Designing a nanobody against a Flavobacteriales STAS/SEC14 domain-containing protein

The starting design is a 117-residue nanobody that lies across helices and a neighboring loop of its target, a STAS/SEC14 domain-containing protein from Flavobacteriales.

Target sequence: MSNLLTFPFGKVTVHDNYIIVVMNEGIVVTPDFNSVLEDIAKTYFSNKAFVYITHRINSYSVDPNIYFKTSQITNLKGFAVVTGDKLYRDNVALEKTFFSKPFKSFAQLNKAIDWANNLLESN

Starting binder sequence: EVQLVESGGGLVQPGGSLRLSCAASGGTFSNAVMGWFRQAPGKEREFVAAIITSSGGTAYADSVKGRFTISADNSKNTAYLQMNSLKPEDTAVYYCAKSSDVRRIDWGQGTLVTVSS

Computed backbone of the complex, before any changes:
Amino acid sequence: MSNLLTFPFGKVTVHDNYIIVVMNEGIVVTPDFNSVLEDIAKTYFSNKAFVYITHRINSYSVDPNIYFKTSQITNLKGFAVVTGDKLYRDNVALEKTFFSKPFKSFAQLNKAIDWANNLLESN
Amino acid sequence: EVQLVESGGGLVQPGGSLRLSCAASGGTFSNAVMGWFRQAPGKEREFVAAIITSSGGTAYADSVKGRFTISADNSKNTAYLQMNSLKPEDTAVYYCAKSSDVRRIDWGQGTLVTVSS
Repeated sequence: MSNLLTFPFGKVTVHDNYIIVVMNEGIVVTPDFNSVLEDIAKTYFSNKAFVYITHRINSYSVDPNIYFKTSQITNLKGFAVVTGDKLYRDNVALEKTFFSKPFKSFAQLNKAIDWANNLLESN
Repeated sequence: EVQLVESGGGLVQPGGSLRLSCAASGGTFSNAVMGWFRQAPGKEREFVAAIITSSGGTAYADSVKGRFTISADNSKNTAYLQMNSLKPEDTAVYYCAKSSDVRRIDWGQGTLVTVSS
């Protein structure tokens, strides 16, 4: 069972082990988003780990300072970016340098979901 | 359109220093990530250093920590890479990169650094 949460910045679908975030066209994602993410982590993942999956369907900007604080969320174990195109391999090259936990890009959403589930399996 | 012009490459002896510059034009500099990558002959391009222009936050590849320093001057729309204690393994074409949108990264044309005795 998944829950859909709608915000001014976009939509978050909460699954058992991961969230899927779709940001709206043209927004700027700032560190204020971390408060929303912390609330989600507390409300839906209070006693378990999860993975953040961002499905980049739209064009938007990210203030990269967010990644320092996002890395500090204790039960967040990884960050997956789904871009959908080979030409976007380099797109995350600079962003991942500021994230201190596993950070990986994918062409397909199902591959990111597989990675998330594998990452959360202990050993 | 974003244009990135690297300068400062050259030939230097092991243990020497160089300072690379990357002048950006077009687009927004004050809300960007500027970075340096390098590519040695026969190898894949690898990350070297990055800076967040709004806050000054930095990241470095392990192979250059303590030897290289990235900085930015927002008034000149320019990022710098100070390279100290250079080793033959640092020989590469160094590329400046700029990202200000999740779907785009802009690349310079590169500047050659050769470290040789």

Numbering is sequential along each chain and follows no antibody scheme. The binder's first two recognition loops, CDR1 and CDR2, cover a hydrophobic patch around target Pro64, Leu94 and Phe98 and hydrogen-bond to target Asn65. Framework aromatics rest along the target helix from Asp90 to Thr97, while CDR3 follows the target loop from Arg56 to Val62. Every structure and binding verdict here is a computed prediction, not a measurement.

1. Problem: True or false: Ser99Leu in CDR3 makes the nanobody a weaker binder. Solution: False, it is predicted to bind more strongly. Serine only grazes target Leu94, whereas leucine lies against target Asn91, Leu94 and Glu95. The larger nonpolar side chain probably fills spare room beside the helix. The swap is kept.

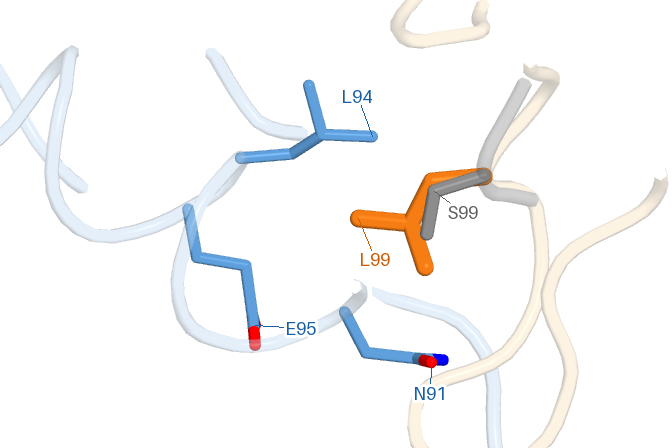
Ser99Leu, with the old side chain in gray, the new one in orange, and target Asn91, Leu94 and Glu95 in blue. The close-ups each come from a single predicted structure, whose polar contacts are dashed; the text goes by what most predictions agree on, which may be fewer bonds.

2. Problem: Do Val33Met in CDR1 and Asp101Thr in CDR3 make this a weaker binder? Solution: No, a much stronger one in the model. Methionine retains valine's contacts with target Pro64, Leu94 and Phe98 and also reaches Tyr67 and Glu95. Threonine keeps a backbone hydrogen bond to target Asn91, adds a bond to Ser59 and touches Tyr60. Binder Asn31 gains bonds to target Asp63 and Asn65. Either swap could drive the gain, and both carry forward.

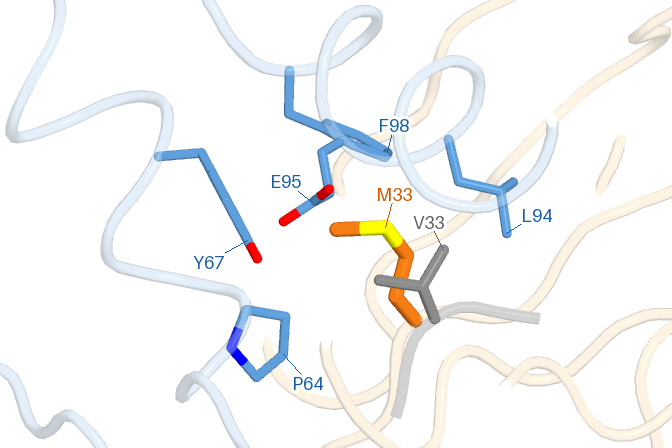
Val33Met with target Pro64, Tyr67, Leu94, Glu95 and Phe98.

3. Problem: Evaluate Ser55Thr in CDR2 with Thr101Ile: better binder, worse binder, or equivalent? Solution: A far worse binder, by prediction. Binder position 55 hardly meets target Asn65 either way. Isoleucine still touches target Tyr60 but loses the bonds to Ser59 and Asn91, suggesting that threonine's small size and hydroxyl suit this polar spot. Neither swap stays.

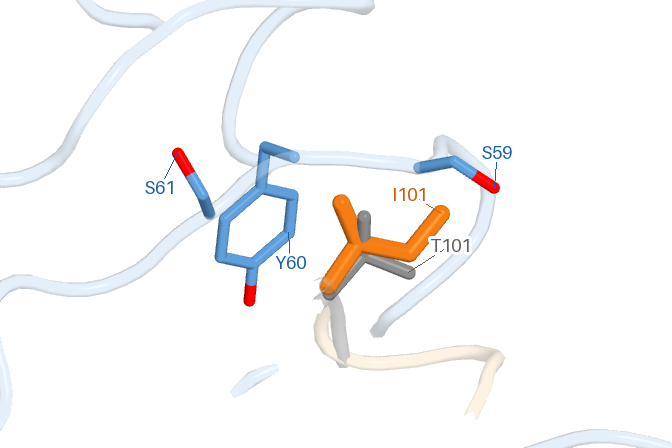
Thr101Ile beside target Ser59, Tyr60 and Ser61.

4. Problem: True or false: with Met33Ile and Thr101Arg, the nanobody no longer binds as well as the best design so far. Solution: True, it is expected to bind far less well. Isoleucine, shorter than methionine, misses target Tyr67. Arginine preserves the bonds to target Ser59 and Asn91 but gives up Tyr60, so those bonds alone appear insufficient. The pair is dropped.

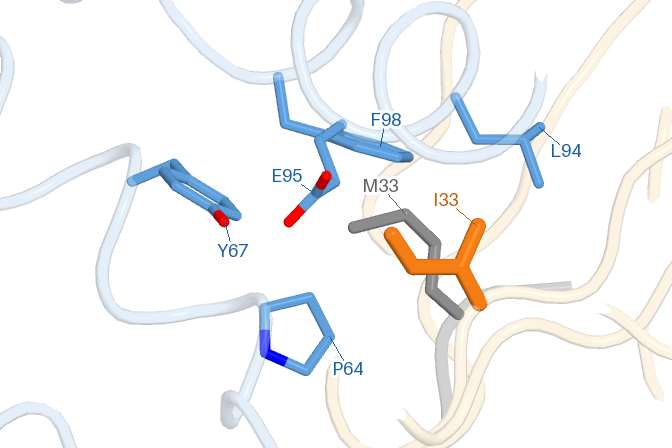
Met33Ile among target Pro64, Tyr67, Leu94, Glu95 and Phe98.

5. Problem: Does Met33Ile with Thr101Tyr reduce binding? Solution: Yes, predicted binding falls sharply. Isoleucine again misses target Tyr67, and the bulky tyrosine trades threonine's hydrogen bonds for contact with target Ser61. Binder Asn31 also loses its bonds. The two effects cannot be separated, and both swaps are discarded.

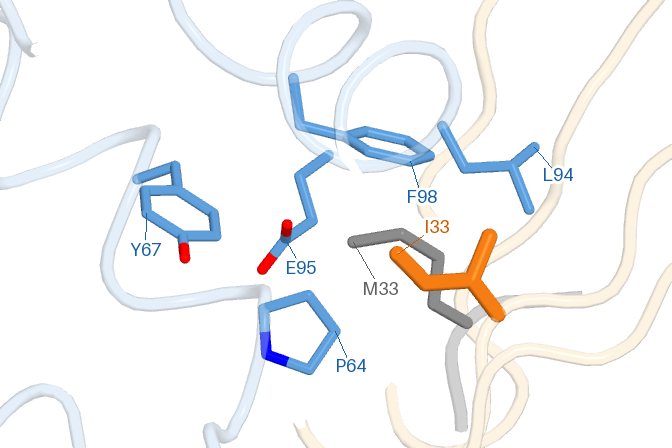
Met33Ile facing target Pro64, Tyr67, Leu94, Glu95 and Phe98.

6. Problem: True or false: Ile52Ser in CDR2 and Thr101Val make a weaker binder. Solution: True, it is modelled as far weaker. Serine exchanges nonpolar contact with target Pro64 and Phe98 for a bond to Asn65. Valine, shaped like threonine but without a hydroxyl, leaves target Ser59 to pair with the Val62 backbone and touch Asp63, which suggests a shifted loop. Neither is kept.

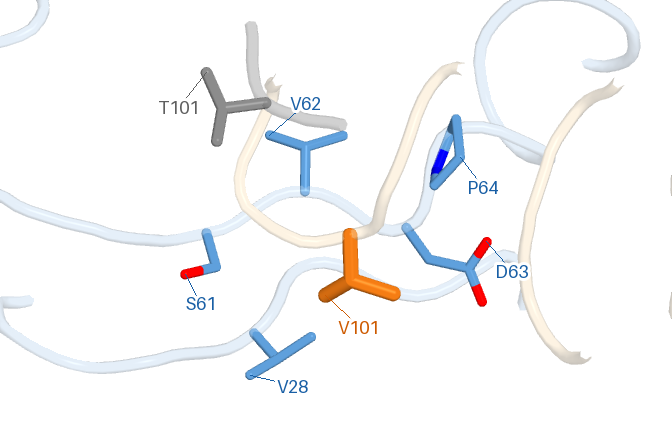
Thr101Val near target Ser61, Val62, Asp63 and Pro64, with the old binder laid onto the new pose.

7. Problem: Do Arg104Lys and Ile105Arg in CDR3 make this a weaker binder? Solution: Yes, much weaker in the prediction. Binder position 104 stays peripheral. Arg105 keeps isoleucine's neighbors and adds hydrogen bonds to target Asp90 and Asn91, but binder Arg45 loses its salt bridge to that aspartate. The new positive charge may compete with the existing one. Both swaps are set aside.

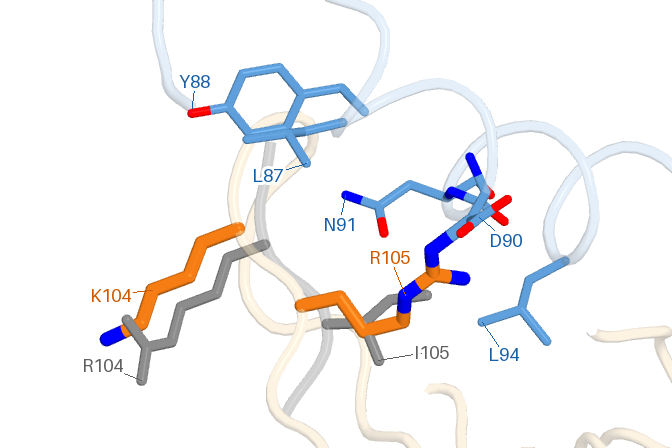
Ile105Arg and Arg104Lys with target Leu87, Tyr88, Asp90, Asn91 and Leu94.

8. Problem: Evaluate Thr101Ile with Ile105Lys: better, worse, or equivalent? Solution: Predicted binding is far worse. Ile101 lacks threonine's hydrogen bonds, while Lys105 leaves target Asp90 and Leu94 and reaches Leu87. The design seems to put a nonpolar group where a polar one fits and a charge where hydrocarbon fits, and it is not kept.

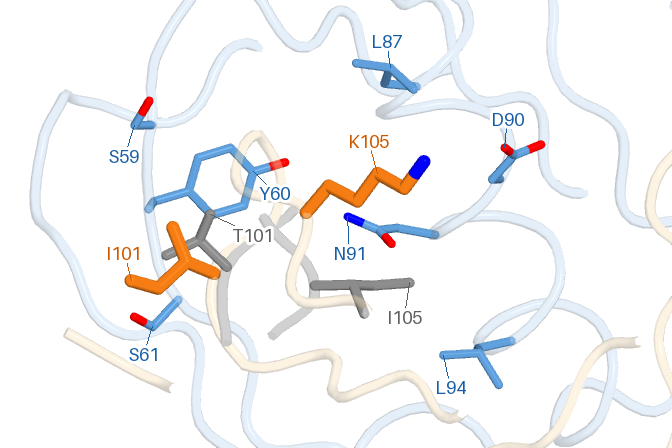
Ile105Lys and Thr101Ile with target Ser59, Tyr60, Leu87, Asp90, Asn91 and Leu94.

9. Problem: True or false: with Ser54Gln in CDR2 and Val102Thr in CDR3, binding falls short of the best design so far. Solution: True, computed binding falls far short. Glutamine loses serine's bond to target Asn65. Threonine loses valine's packing against target Arg56 and Tyr60 and its backbone bonds to Tyr60 and Asn91. Two separate footholds loosen, so either swap may be responsible. Neither carries forward.

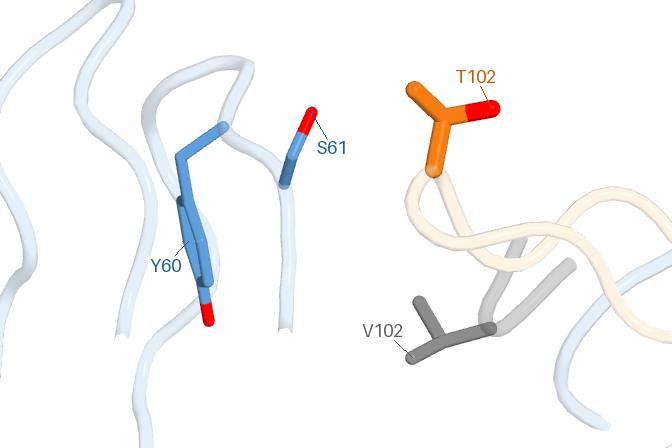
Val102Thr near target Tyr60 and Ser61, with the old binder laid onto the new pose.

10. Problem: Do Gly57Lys and Ala59Gly in CDR2 reduce binding? Solution: No, they are predicted to increase it. Lysine reaches target Phe68 and Phe98, plausibly laying its long hydrocarbon stem against their rings. Glycine surrenders most of alanine's contact with target Thr97 and Phe98, but binder Ala50 now meets Thr97 and binder Phe47 meets target Ala93. The swaps join the best design so far as a pair.

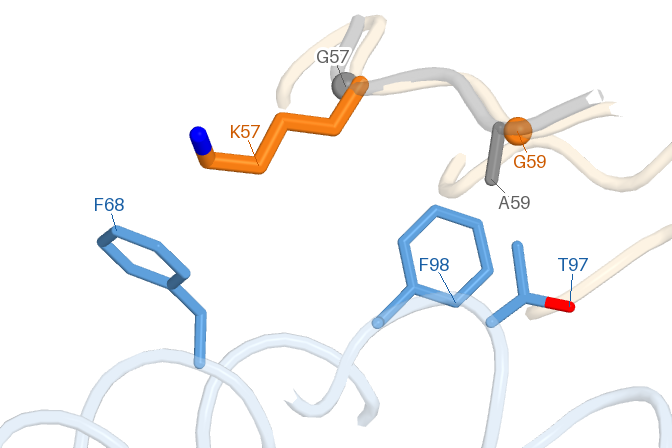
Ala59Gly and Gly57Lys beside target Phe68, Thr97 and Phe98.

11. Problem: True or false: Ser55Ala makes a weaker binder. Solution: False; predicted binding barely shifts. Both side chains merely skim target Asn65, so the hydroxyl seems dispensable by this stage. The binder retains Ser55.

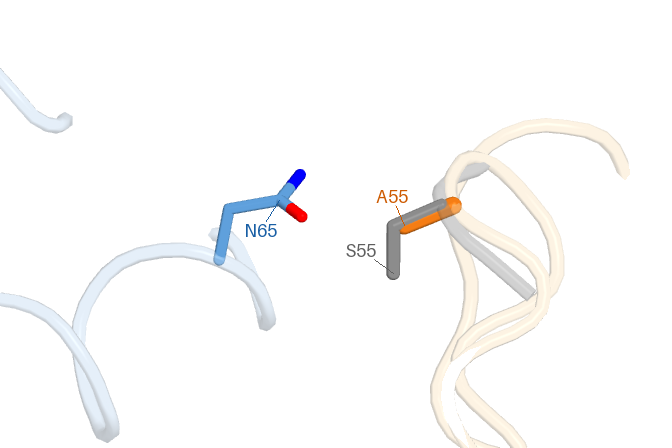
Ser55Ala next to target Asn65.

12. Problem: Does Ile52Phe make this a weaker binder? Solution: Yes, weaker in the model. Phenylalanine keeps target Pro64 and Phe98 and adds Asn65, but binder Ser54 loses its bond to that asparagine and binder Asn31 comes off the proline. The ring probably crowds its neighbors, and isoleucine stays.

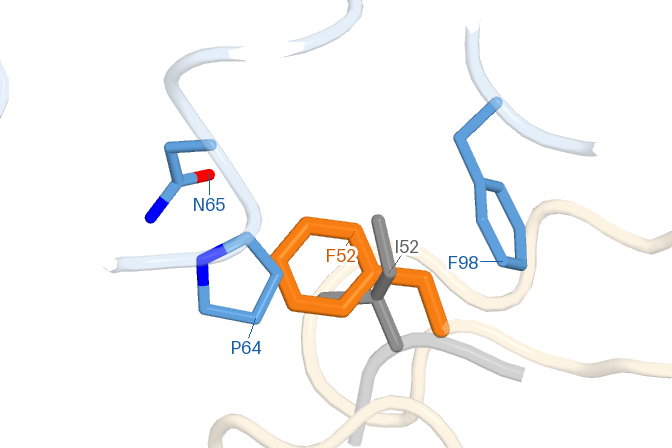
Ile52Phe with target Pro64, Asn65 and Phe98.

13. Problem: Evaluate Leu99Ile with Ile105Gly: better, worse, or equivalent? Solution: A far worse binder is predicted. Ile99 touches the same residues as leucine, whereas glycine, having no side chain, forfeits the packing against target Asp90, Asn91 and Leu94. That gap is the likelier cause, though the pair cannot prove it. Both swaps are dropped.

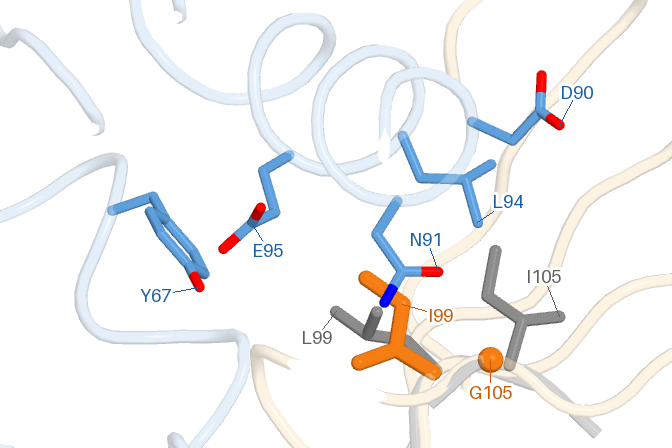
Leu99Ile and Ile105Gly with target Tyr67, Asp90, Asn91, Leu94 and Glu95.

14. Problem: True or false: with Val102Gln and Arg103Val in CDR3, the nanobody no longer matches the best design so far. Solution: True, it is expected to bind less well. Glutamine adds hydrogen bonds, including to target Tyr67 and Glu95, while Val103 loses arginine's bond to the target Arg56 backbone. Burying an amide strips away its water, a cost the new bonds may not repay. Neither swap stays.

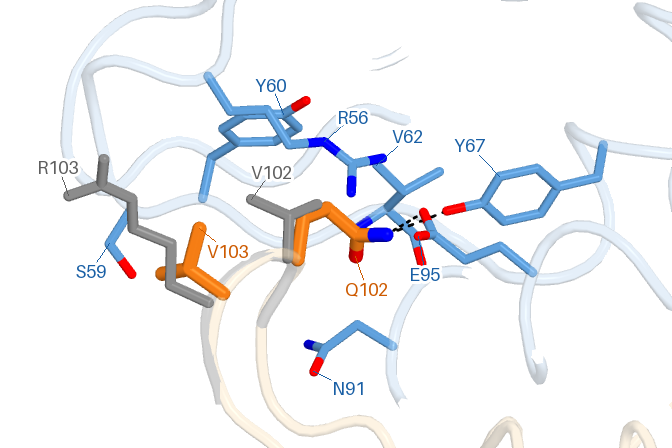
Val102Gln and Arg103Val with target Arg56, Ser59, Tyr60, Tyr67 and Glu95.

15. Problem: Do Gly35Tyr in CDR1 and Gly59Val reduce binding? Solution: Yes, modelled binding drops steeply. Tyrosine reaches target Leu94 and Thr97, and valine reaches Thr97 and Phe98. However, binder Met33 comes off target Leu94 and binder Asn31 loses its hydrogen bonds. The added bulk appears to disturb the seating against the helix, and both glycines remain.

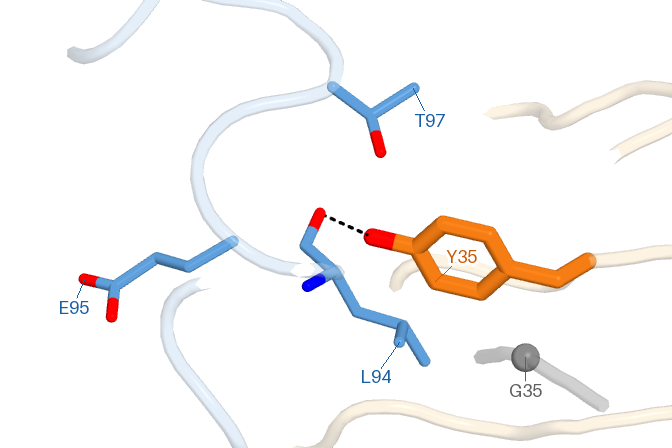
Gly35Tyr beside target Leu94, Glu95 and Thr97.

16. Problem: True or false: Gly35Leu alone makes a weaker binder. Solution: True, far weaker by prediction. Glycine sits just within reach of target Leu94, perhaps with no room for a large side chain. The leucine design yields no reliable bound structure, so contacts cannot confirm this. The swap is rejected.

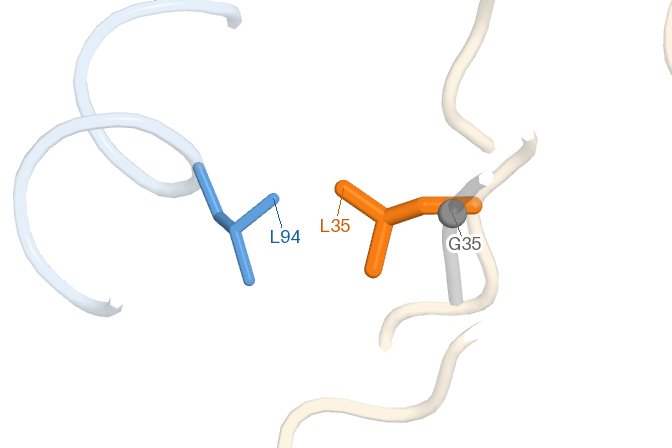
Gly35Leu near target Leu94.

17. Problem: Do Ala50Ile in CDR2 and Val102Gln make this a weaker binder? Solution: Yes, computed binding is much weaker. Isoleucine adds target Leu94 to alanine's Thr97 and Phe98 contacts, and glutamine again bonds to target Tyr67 and Glu95. Yet binder Phe37 and Phe47 leave target Ala93, and binder Met33 leaves target Glu95. The new contacts seem to displace more useful ones, and neither swap is kept.

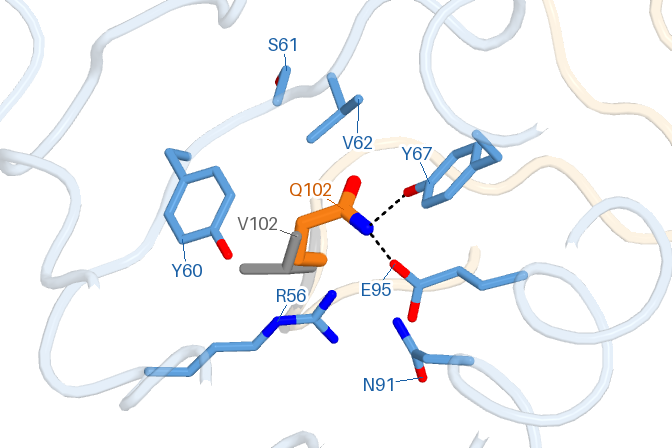
Val102Gln with target Arg56, Tyr60, Val62, Tyr67, Asn91 and Glu95.

18. Problem: Evaluate Ile52Ser with Thr58Ser in CDR2: better, worse, or equivalent? Solution: A worse binder, by prediction. Ser52 still touches target Pro64 and Phe98 but offers less nonpolar surface, and binder position 58 stays marginal. Binder Lys57 loses target Phe98, and binder Asn31 loses target Pro64 and Asn65. Thinner cover over the hydrophobic patch may explain the result. Both swaps are discarded.

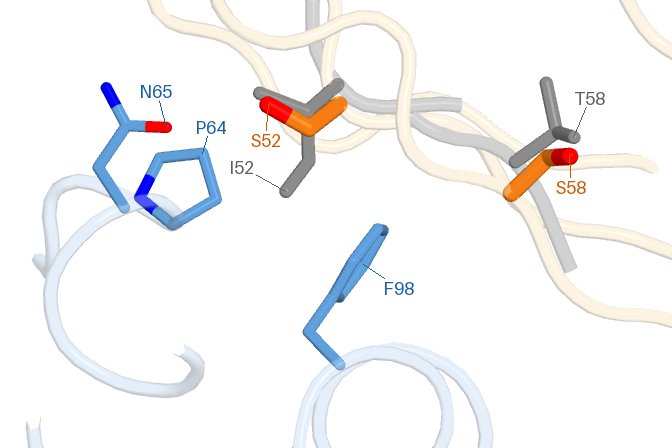
Ile52Ser and Thr58Ser with target Pro64, Asn65 and Phe98.

19. Problem: True or false: with Ala50Ile alone, the nanobody binds less well than the best design so far. Solution: True, predicted binding declines. Isoleucine again gains target Leu94 while other binder residues lose target Ala93 and Glu95, as though it props the surfaces apart. The decline is smaller than in design 17, implying that Val102Gln adds its own penalty there. Alanine stays.

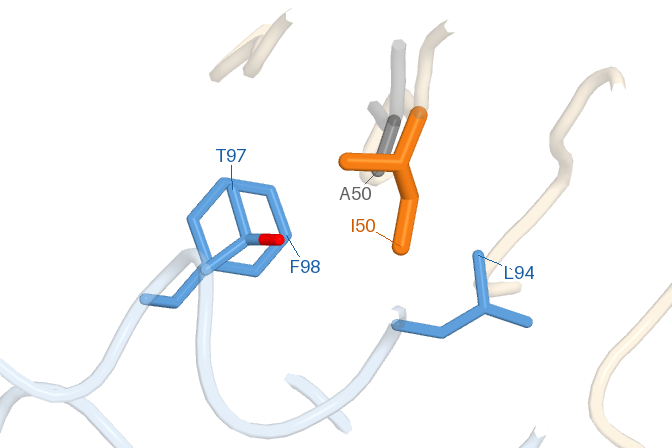
Ala50Ile beside target Leu94, Thr97 and Phe98.

The best design overall is design 10, carrying Val33Met, Gly57Lys, Ala59Gly, Ser99Leu and Asp101Thr. It is predicted to bind far better than the start, and its interface is modelled with confidence.

Final binder sequence: EVQLVESGGGLVQPGGSLRLSCAASGGTFSNAMMGWFRQAPGKEREFVAAIITSSGKTGYADSVKGRFTISADNSKNTAYLQMNSLKPEDTAVYYCAKLSTVRRIDWGQGTLVTVSS

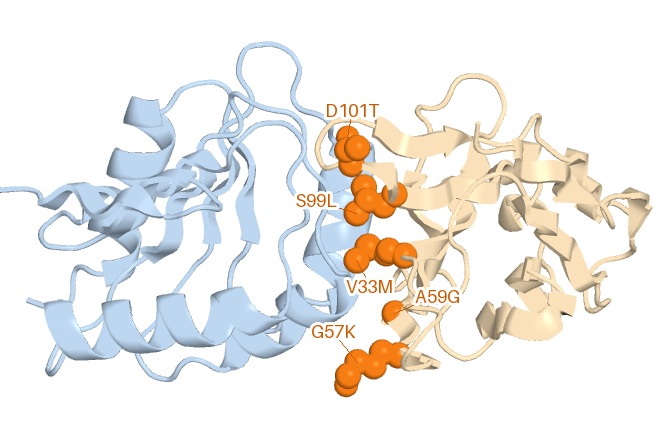
The whole final complex, with the target in pale blue, the binder in pale orange and the side chains that differ from the start as orange spheres.

Against this target's helices, the predictions favor nonpolar side chains of well-matched size. Binder Met33 spans target Pro64, Tyr67 and Phe98, binder Leu99 and Ile105 meet target Leu94, and binder Ile52 and the long Lys57 cover target Phe98. Framework Phe37, Phe47 and Trp107 support them, along with the salt bridge from binder Arg45 to target Asp90.

Along the target loop, the predictions favor a small hydroxyl-bearing residue at binder position 101 and a compact nonpolar one at 102, whose backbone pairs with target Tyr60. They also favor keeping the bond from binder Arg103 to target Arg56, and those from binder Asn31 and Ser54 to target Asn65.

They disfavor bulk at binder positions 35 and 50 and a phenyl ring at 52. Paired swaps also argue against serine at 52, polar side chains at 102, and a positive charge or glycine at 105. Extra contacts tend not to help predicted binding when they dislodge the neighbors already in place.